The target is ribonuclease E inhibitor RraB from Sphingomonadaceae, possibly a single domain of it.

Target sequence: MVGAAVIDAVADVEIRWQSHVVTLFDENAEVLRGMRDRGVDLDVERTVDFSHIFPTERDAHNFIQACSKAGFAAVKTTVADMDDFDVTVSKAMTPSCVQISETEDLLGKLASRHNGRADGWGFWSN

Starting nanobody (VHH), numbered sequentially like the target: QVQLQESGGGLVQAGGSLRLSCAASRSDWSIYSANWYRQPPGMQRELVATIGSDGSTKYADSVKGRFTISRDRARNTVYLQMNSLKPEDTGVYYCNAAFLRGGFIFVPSYWGQGTQVTVSS

A model of the two together, with the target as the first chain:
């Protein structure tokens, strides 16, 4: 659904933020509210994992190197029965909607520069 | 890791009903919570209904009393029962969810193609 090239052309600064990050923020806000309602403590620091999928091992490797240069810890993960190559980026944070959404957006854009895409994010609930 | 597939859309006359389904691709990930969104023609995607992990629900004002979100844990599927449909309900409907496996919560970033609902007057 999200057309980065079209949004880039329209959202030169403020409009782009509203198109991409606001969409992620709105989606994540509902999910995080649900977790909080179930008693997940979102006010403590957690390691949040951000997963990405790449069509080739080379693309995944290049993404890992770019993450390292940007100060992120990234590791390739095994994906059974898939043609894709997965890379998980882990970041310690208090999992606020802003922190998750901005990190998801930043890493997703970096992944797309290496022919990949964001797959999802998560953390241990206990 | 896990994906959702929307289905159940179609063409229906105003006043009619449809039931949309949102099924998980893997049985080892349980749907923890879920949302239905819709994107009317030429407009932005908007939240329609939510179901929390405890079964609590919330609805957009425009659909309250007409739409019901539910979850079937055995089938690992979320439904949107849409009654008294109106032309303004026309759009592509998408679901997303948070999943749980062994204490790990995962939220896919991927949107499917959705399922088209067209309500004619």

All structures and binding outcomes here are computational estimates, and none has been measured.

The first variant makes two swaps in the binder, S53->P in CDR2 and Y110->F in CDR3. S53 rests against the target's R38, while Y110 only grazes its R117 and D119. Predicted affinity is maintained, and the starting design stays as the parent sequence. Proline keeps the R38 contact and adds the target's G34, while phenylalanine remains peripheral. Neither lost hydroxyl appears to matter much.

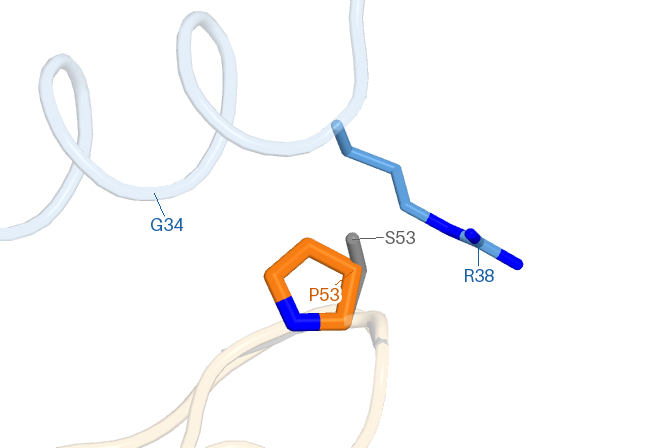
S53->P beside the target's G34 and R38, with the old side chain gray, the new one orange and target residues blue. In every panel, a dashed line is a polar contact in that particular model; the text counts only contacts that most of the models share.

F106->W enlarges a CDR3 ring that lies across the target's strand residues D119, G120 and W121. The swap looks neutral for predicted binding and is not kept. Tryptophan covers the same residues and also reaches the target's S51, while the binder's F104 loses the target's D49. Glycine has no side chain, so G120 probably leaves a flat surface that either ring can cover.

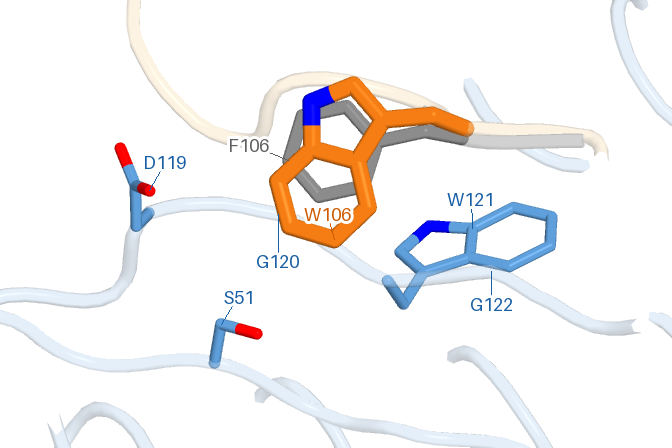
F106->W with the target's S51 and D119 through G122.

Next door in CDR3, I105->W replaces a side chain that touches the target's M35 and S125, at a position whose backbone hydrogen-bonds to the target's F123. The computed result is a large loss relative to the parent sequence. The binder shifts, and tryptophan lies against the target's D49, G122 and W124 instead. The backbone bond disappears, as do contacts with the target's helix at E30, M35 and R38. The indole is probably too bulky for the space isoleucine fills.

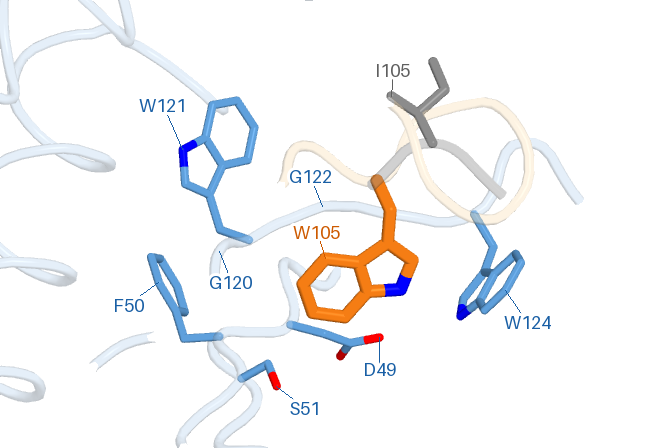
I105->W with target residues including D49, G122 and W124.

S109->F and Y110->I change the end of CDR3. S109 hydrogen-bonds to the target's E104, touches its A118 and pairs backbones with its D119, whereas Y110 makes only glancing contact. Predicted affinity falls sharply, and no reliable bound arrangement emerges. Phenylalanine may crowd the backbone pairing, but the two swaps cannot be judged separately.

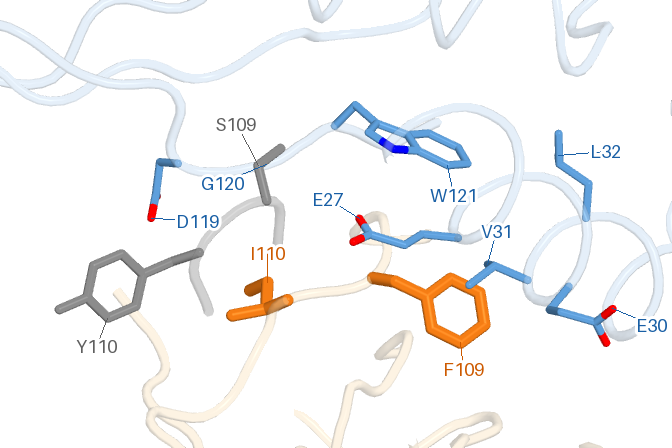
S109->F and Y110->I laid onto the parent's pose, near target residues including E27, V31 and D119 through W121.

F106->Q puts a flexible, polar side chain in place of the binder's ring over the target's D119 through W121. This appears to hurt predicted binding badly. Glutamine only brushes the strand, and the binder's S109 loses its backbone bond to D119. The ring's broad face may help hold the neighboring stretch of CDR3 in place.

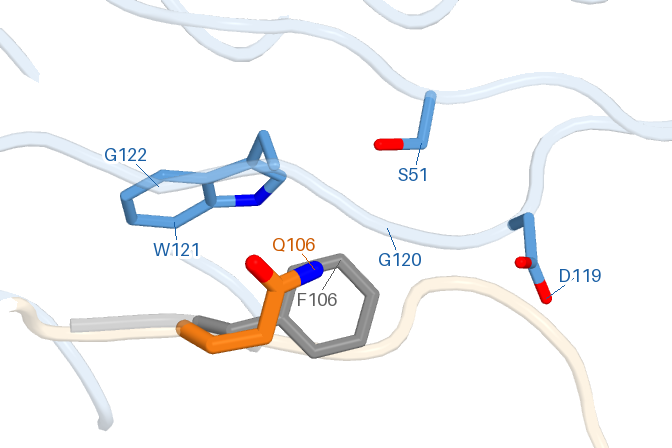
F106->Q with the target's S51 and D119 through G122.

S109->G and Y110->V shrink the binder's serine, which contacts the target's E104, A118 and D119, and the loosely engaged tyrosine after it. Modelled binding shows a loss against the parent sequence. Glycine keeps the backbone bond to D119 but gives up E104 and A118, and valine stays at the margin. Lost packing or a more flexible backbone could be responsible, though the valine may contribute too.

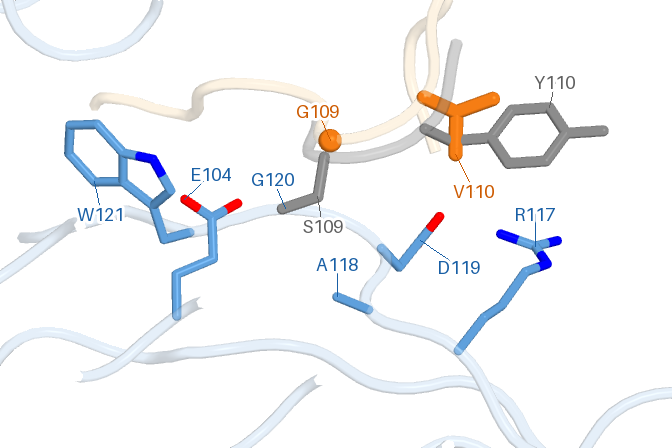
S109->G and Y110->V with the target's E104 and R117 through W121.

Y32->F removes a hydroxyl from a CDR1 residue touching the target's M35 and R38, and F106->L replaces the CDR3 ring over the target's strand. The variant's predicted affinity decreases. The binder's F32 retains M35 but loses R38, and its L106 only skims the target's W121 and G122. Both sites lose contact, so either swap could account for the decline.

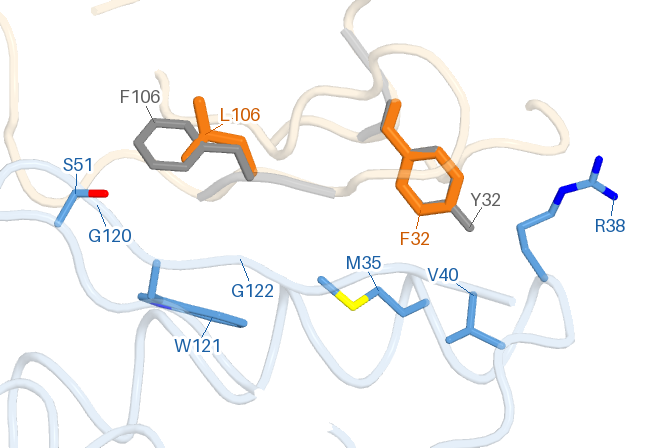
Y32->F and F106->L with target residues including M35, R38, W121 and G122.

F106->Y adds a hydroxyl to that same CDR3 ring, while V107->A trims a residue that sits against the target's V31 and W121 and pairs backbones with W121. The combination looks very harmful to predicted binding. Tyrosine hydrogen-bonds to the backbone of the target's D119, but alanine no longer reaches V31, the binder shifts, and its S109 loses the A118 contact and D119 pairing. Since position 106 tolerates tryptophan, the smaller hydrophobic side chain at 107 is a plausible cause, though untested alone.

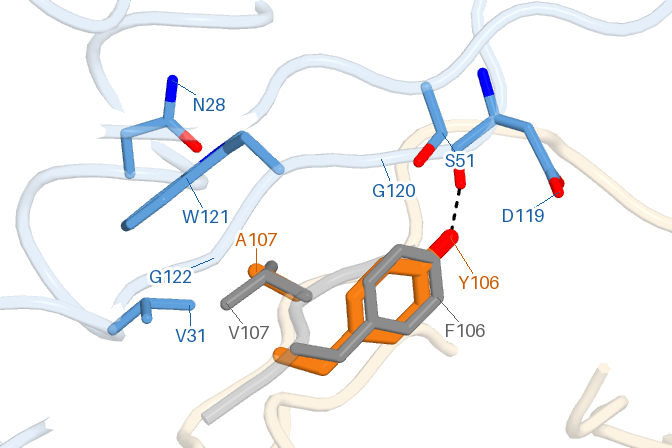
F106->Y and V107->A with target residues including V31, D119 and W121.

A34->L enlarges a CDR1 residue that has no consistent contact with the target. The computed outcome is a gain, and this variant becomes the parent sequence. Leucine also stays clear of the target, and the binder's S53 loses its contact with the target's R38, so the contacts do not explain the improvement. Better packing within the nanobody is one possibility.

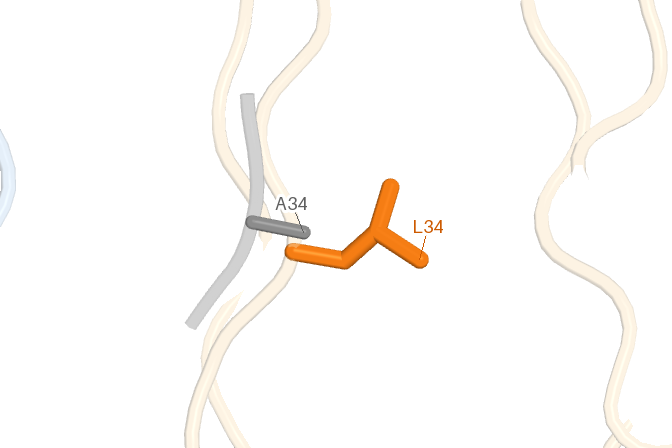
A34->L, with no target residue close enough to be drawn.

G102->D and P108->A alter two lightly engaged CDR3 positions, the first near the target's W124 and the second near its D119 and G120. Predicted affinity increases, and both swaps join the parent sequence. The new side chains remain marginal. Elsewhere, the binder's K58 gains a salt bridge with the target's E30 and its F106 reaches the target's S51, while its S109 loses a bond to the target's G120 backbone. The loop may settle differently, but neither swap can take the credit alone.

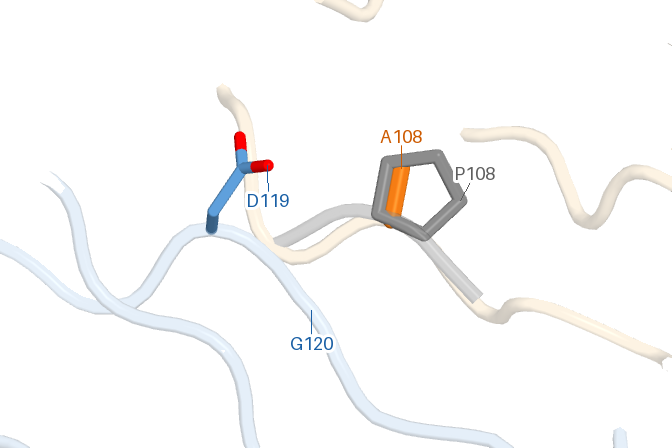
P108->A with the target's D119 and G120.

F106->I exchanges the binder's ring, now covering the target's S51 and D119 through W121, for a branched aliphatic side chain. The prediction points to much weaker binding. Isoleucine makes only slight contact with the target's W121 and G122, and the binder's S109 again loses its D119 backbone pairing. Taken with glutamine and leucine, this suggests that the site needs a flat aromatic face and that hydrophobicity alone is insufficient.

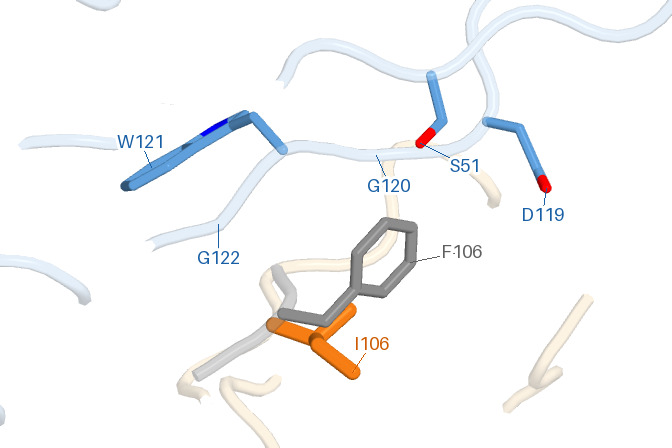
F106->I with the target's S51 and D119 through G122.

I105->V removes one carbon from the CDR3 residue that touches the target's M35 and S125 and pairs with its F123. Modelled binding falls below that of the parent sequence. Valine keeps M35 and the backbone bond but misses S125, and a salt bridge between the binder's R45 and the target's E27 is lost. With tryptophan apparently too large and valine too short, this site seems to demand a close fit.

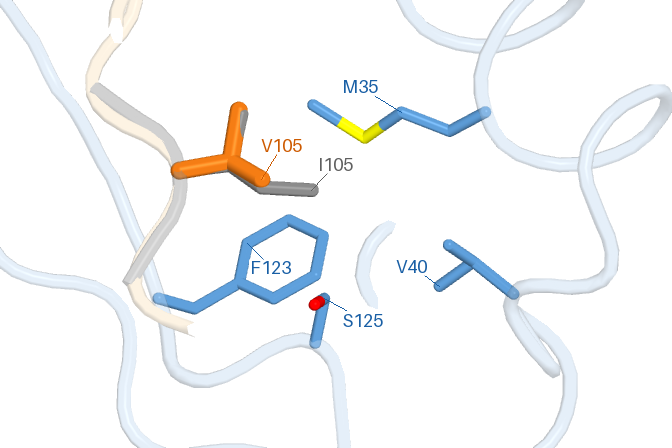
I105->V with the target's M35, V40, F123 and S125.

D54->R reverses the charge of a CDR2 residue that forms a salt bridge with the target's R38. Alongside it, V107->L lengthens the CDR3 side chain against the target's V31 and W121. Predicted affinity drops steeply, and the complex cannot be modelled with confidence. Arginine would face a like charge, and leucine may fit poorly where valine sits, so either could be disruptive.

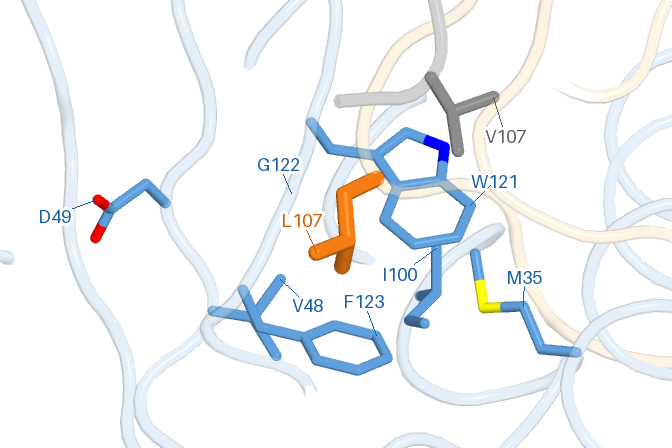
V107->L laid onto the parent's pose, near target residues including M35, W121 and F123.

G52->S adds a side chain in CDR2 where glycine just grazes the target's R38, and I105->G removes the CDR3 side chain touching the target's M35 and S125. Together they appear to weaken predicted binding greatly. The binder shifts, its S52 finds no steady partner, and its G105 pairs with the target's S125 instead of F123. The binder's D54 also loses its salt bridge to R38. Isoleucine may keep the loop in register, although its removal is not isolated here.

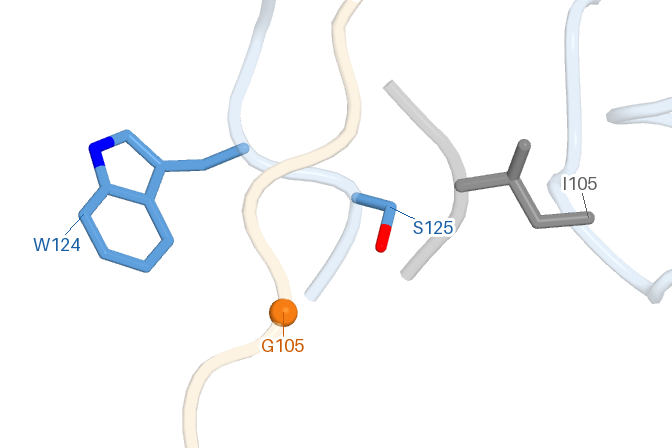
I105->G, with the old binder laid onto the new pose, beside the target's W124 and S125.

A108->S and S109->A move a hydroxyl one position along CDR3. A108 lightly touches the target's D119 and G120, while S109 hydrogen-bonds to its E104, contacts A118 and D119, and pairs backbones with D119. The computed result is a gain, and both swaps enter the parent sequence. S108 stays peripheral, and A109 keeps the packing and backbone bond while giving up E104. That side-chain bond therefore seems dispensable, though the contacts do not explain why the pair helps.

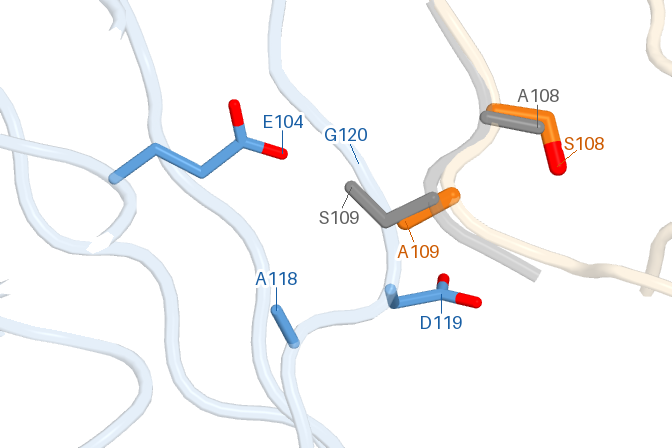
A108->S and S109->A with the target's E104 and A118 through G120.

K58->H changes a CDR2 residue that forms a salt bridge with the target's E30 while lying near its like-charged R33. A109->W enlarges the CDR3 residue against the target's A118 and D119. Predicted affinity decreases. Histidine touches E30 and R33 without the salt bridge. Tryptophan keeps the backbone pairing and bonds to the target's E104, but trades A118 for E27 and G120, and the binder's W111 loses E27. Either the missing charge pair or the added bulk could be the cost.

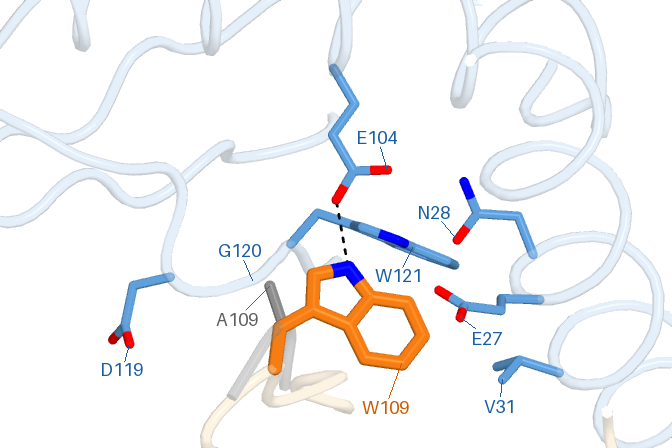
A109->W with target residues including E27, E104, D119 and G120.

Y32->H replaces the CDR1 tyrosine against the target's M35 and R38, and F104->A removes a CDR3 ring that contacts the target's D49, G122, F123 and W124. The pair looks severely damaging to predicted binding. The binder adopts a different pose, in which histidine has no steady contact and alanine touches only W124. Both aromatic residues may act as anchors, but their contributions cannot be separated.

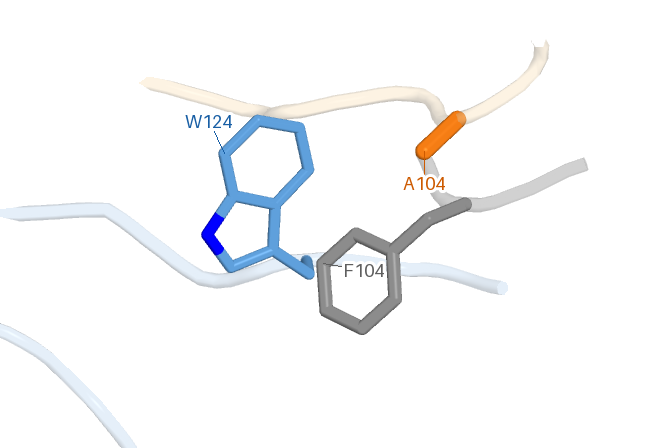
F104->A, with the old binder laid onto the new pose, beside the target's W124.

The best design overall carries A34->L, G102->D, P108->S (by way of alanine) and S109->A. Its interface is modelled with confidence, and it is predicted to bind far better than the starting nanobody.

Final sequence: QVQLQESGGGLVQAGGSLRLSCAASRSDWSIYSLNWYRQPPGMQRELVATIGSDGSTKYADSVKGRFTISRDRARNTVYLQMNSLKPEDTGVYYCNAAFLRDGFIFVSAYWGQGTQVTVSS

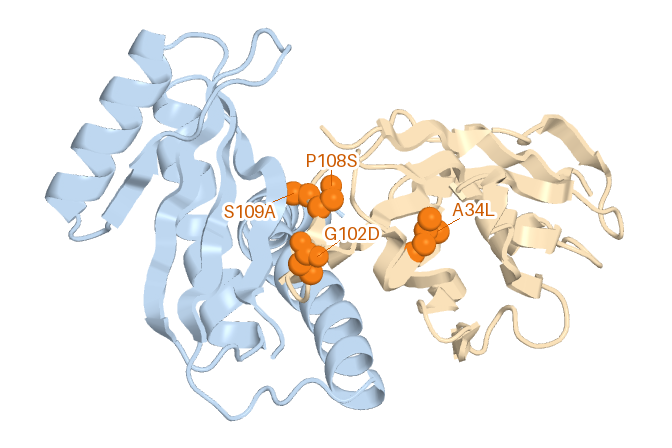
The final complex, with the target pale blue, the binder pale orange and side chains that differ from the start as orange spheres.

The predictions favor a CDR3 that runs along the target's strand, with binder positions 103, 105, 107 and 109 pairing backbones with the target's S125, F123, W121 and D119, respectively. The best-supported side chains are phenylalanine or tryptophan at binder position 106, over the target's G120, and isoleucine at 105, against its M35. Evidence from paired swaps also favors keeping the binder's F104 and V107, with a small residue such as alanine at 109.

Along the target's helix, the favored design places the binder's Y32 against M35 and R38, and matches charges through binder D54 with target R38, binder K58 with target E30, and binder R45 with target E27. None of these binder residues is tested by a single swap.

The predictions argue against a nonaromatic residue at binder position 106 or a change of size at 105 and, more tentatively, against resizing 107, placing glycine or a large ring at 109, or breaking the charge pairs. They favor preserving the hydrophobic center of CDR3 and exploring around it, since every variant with a predicted gain changes residues that are out of contact or flank that center.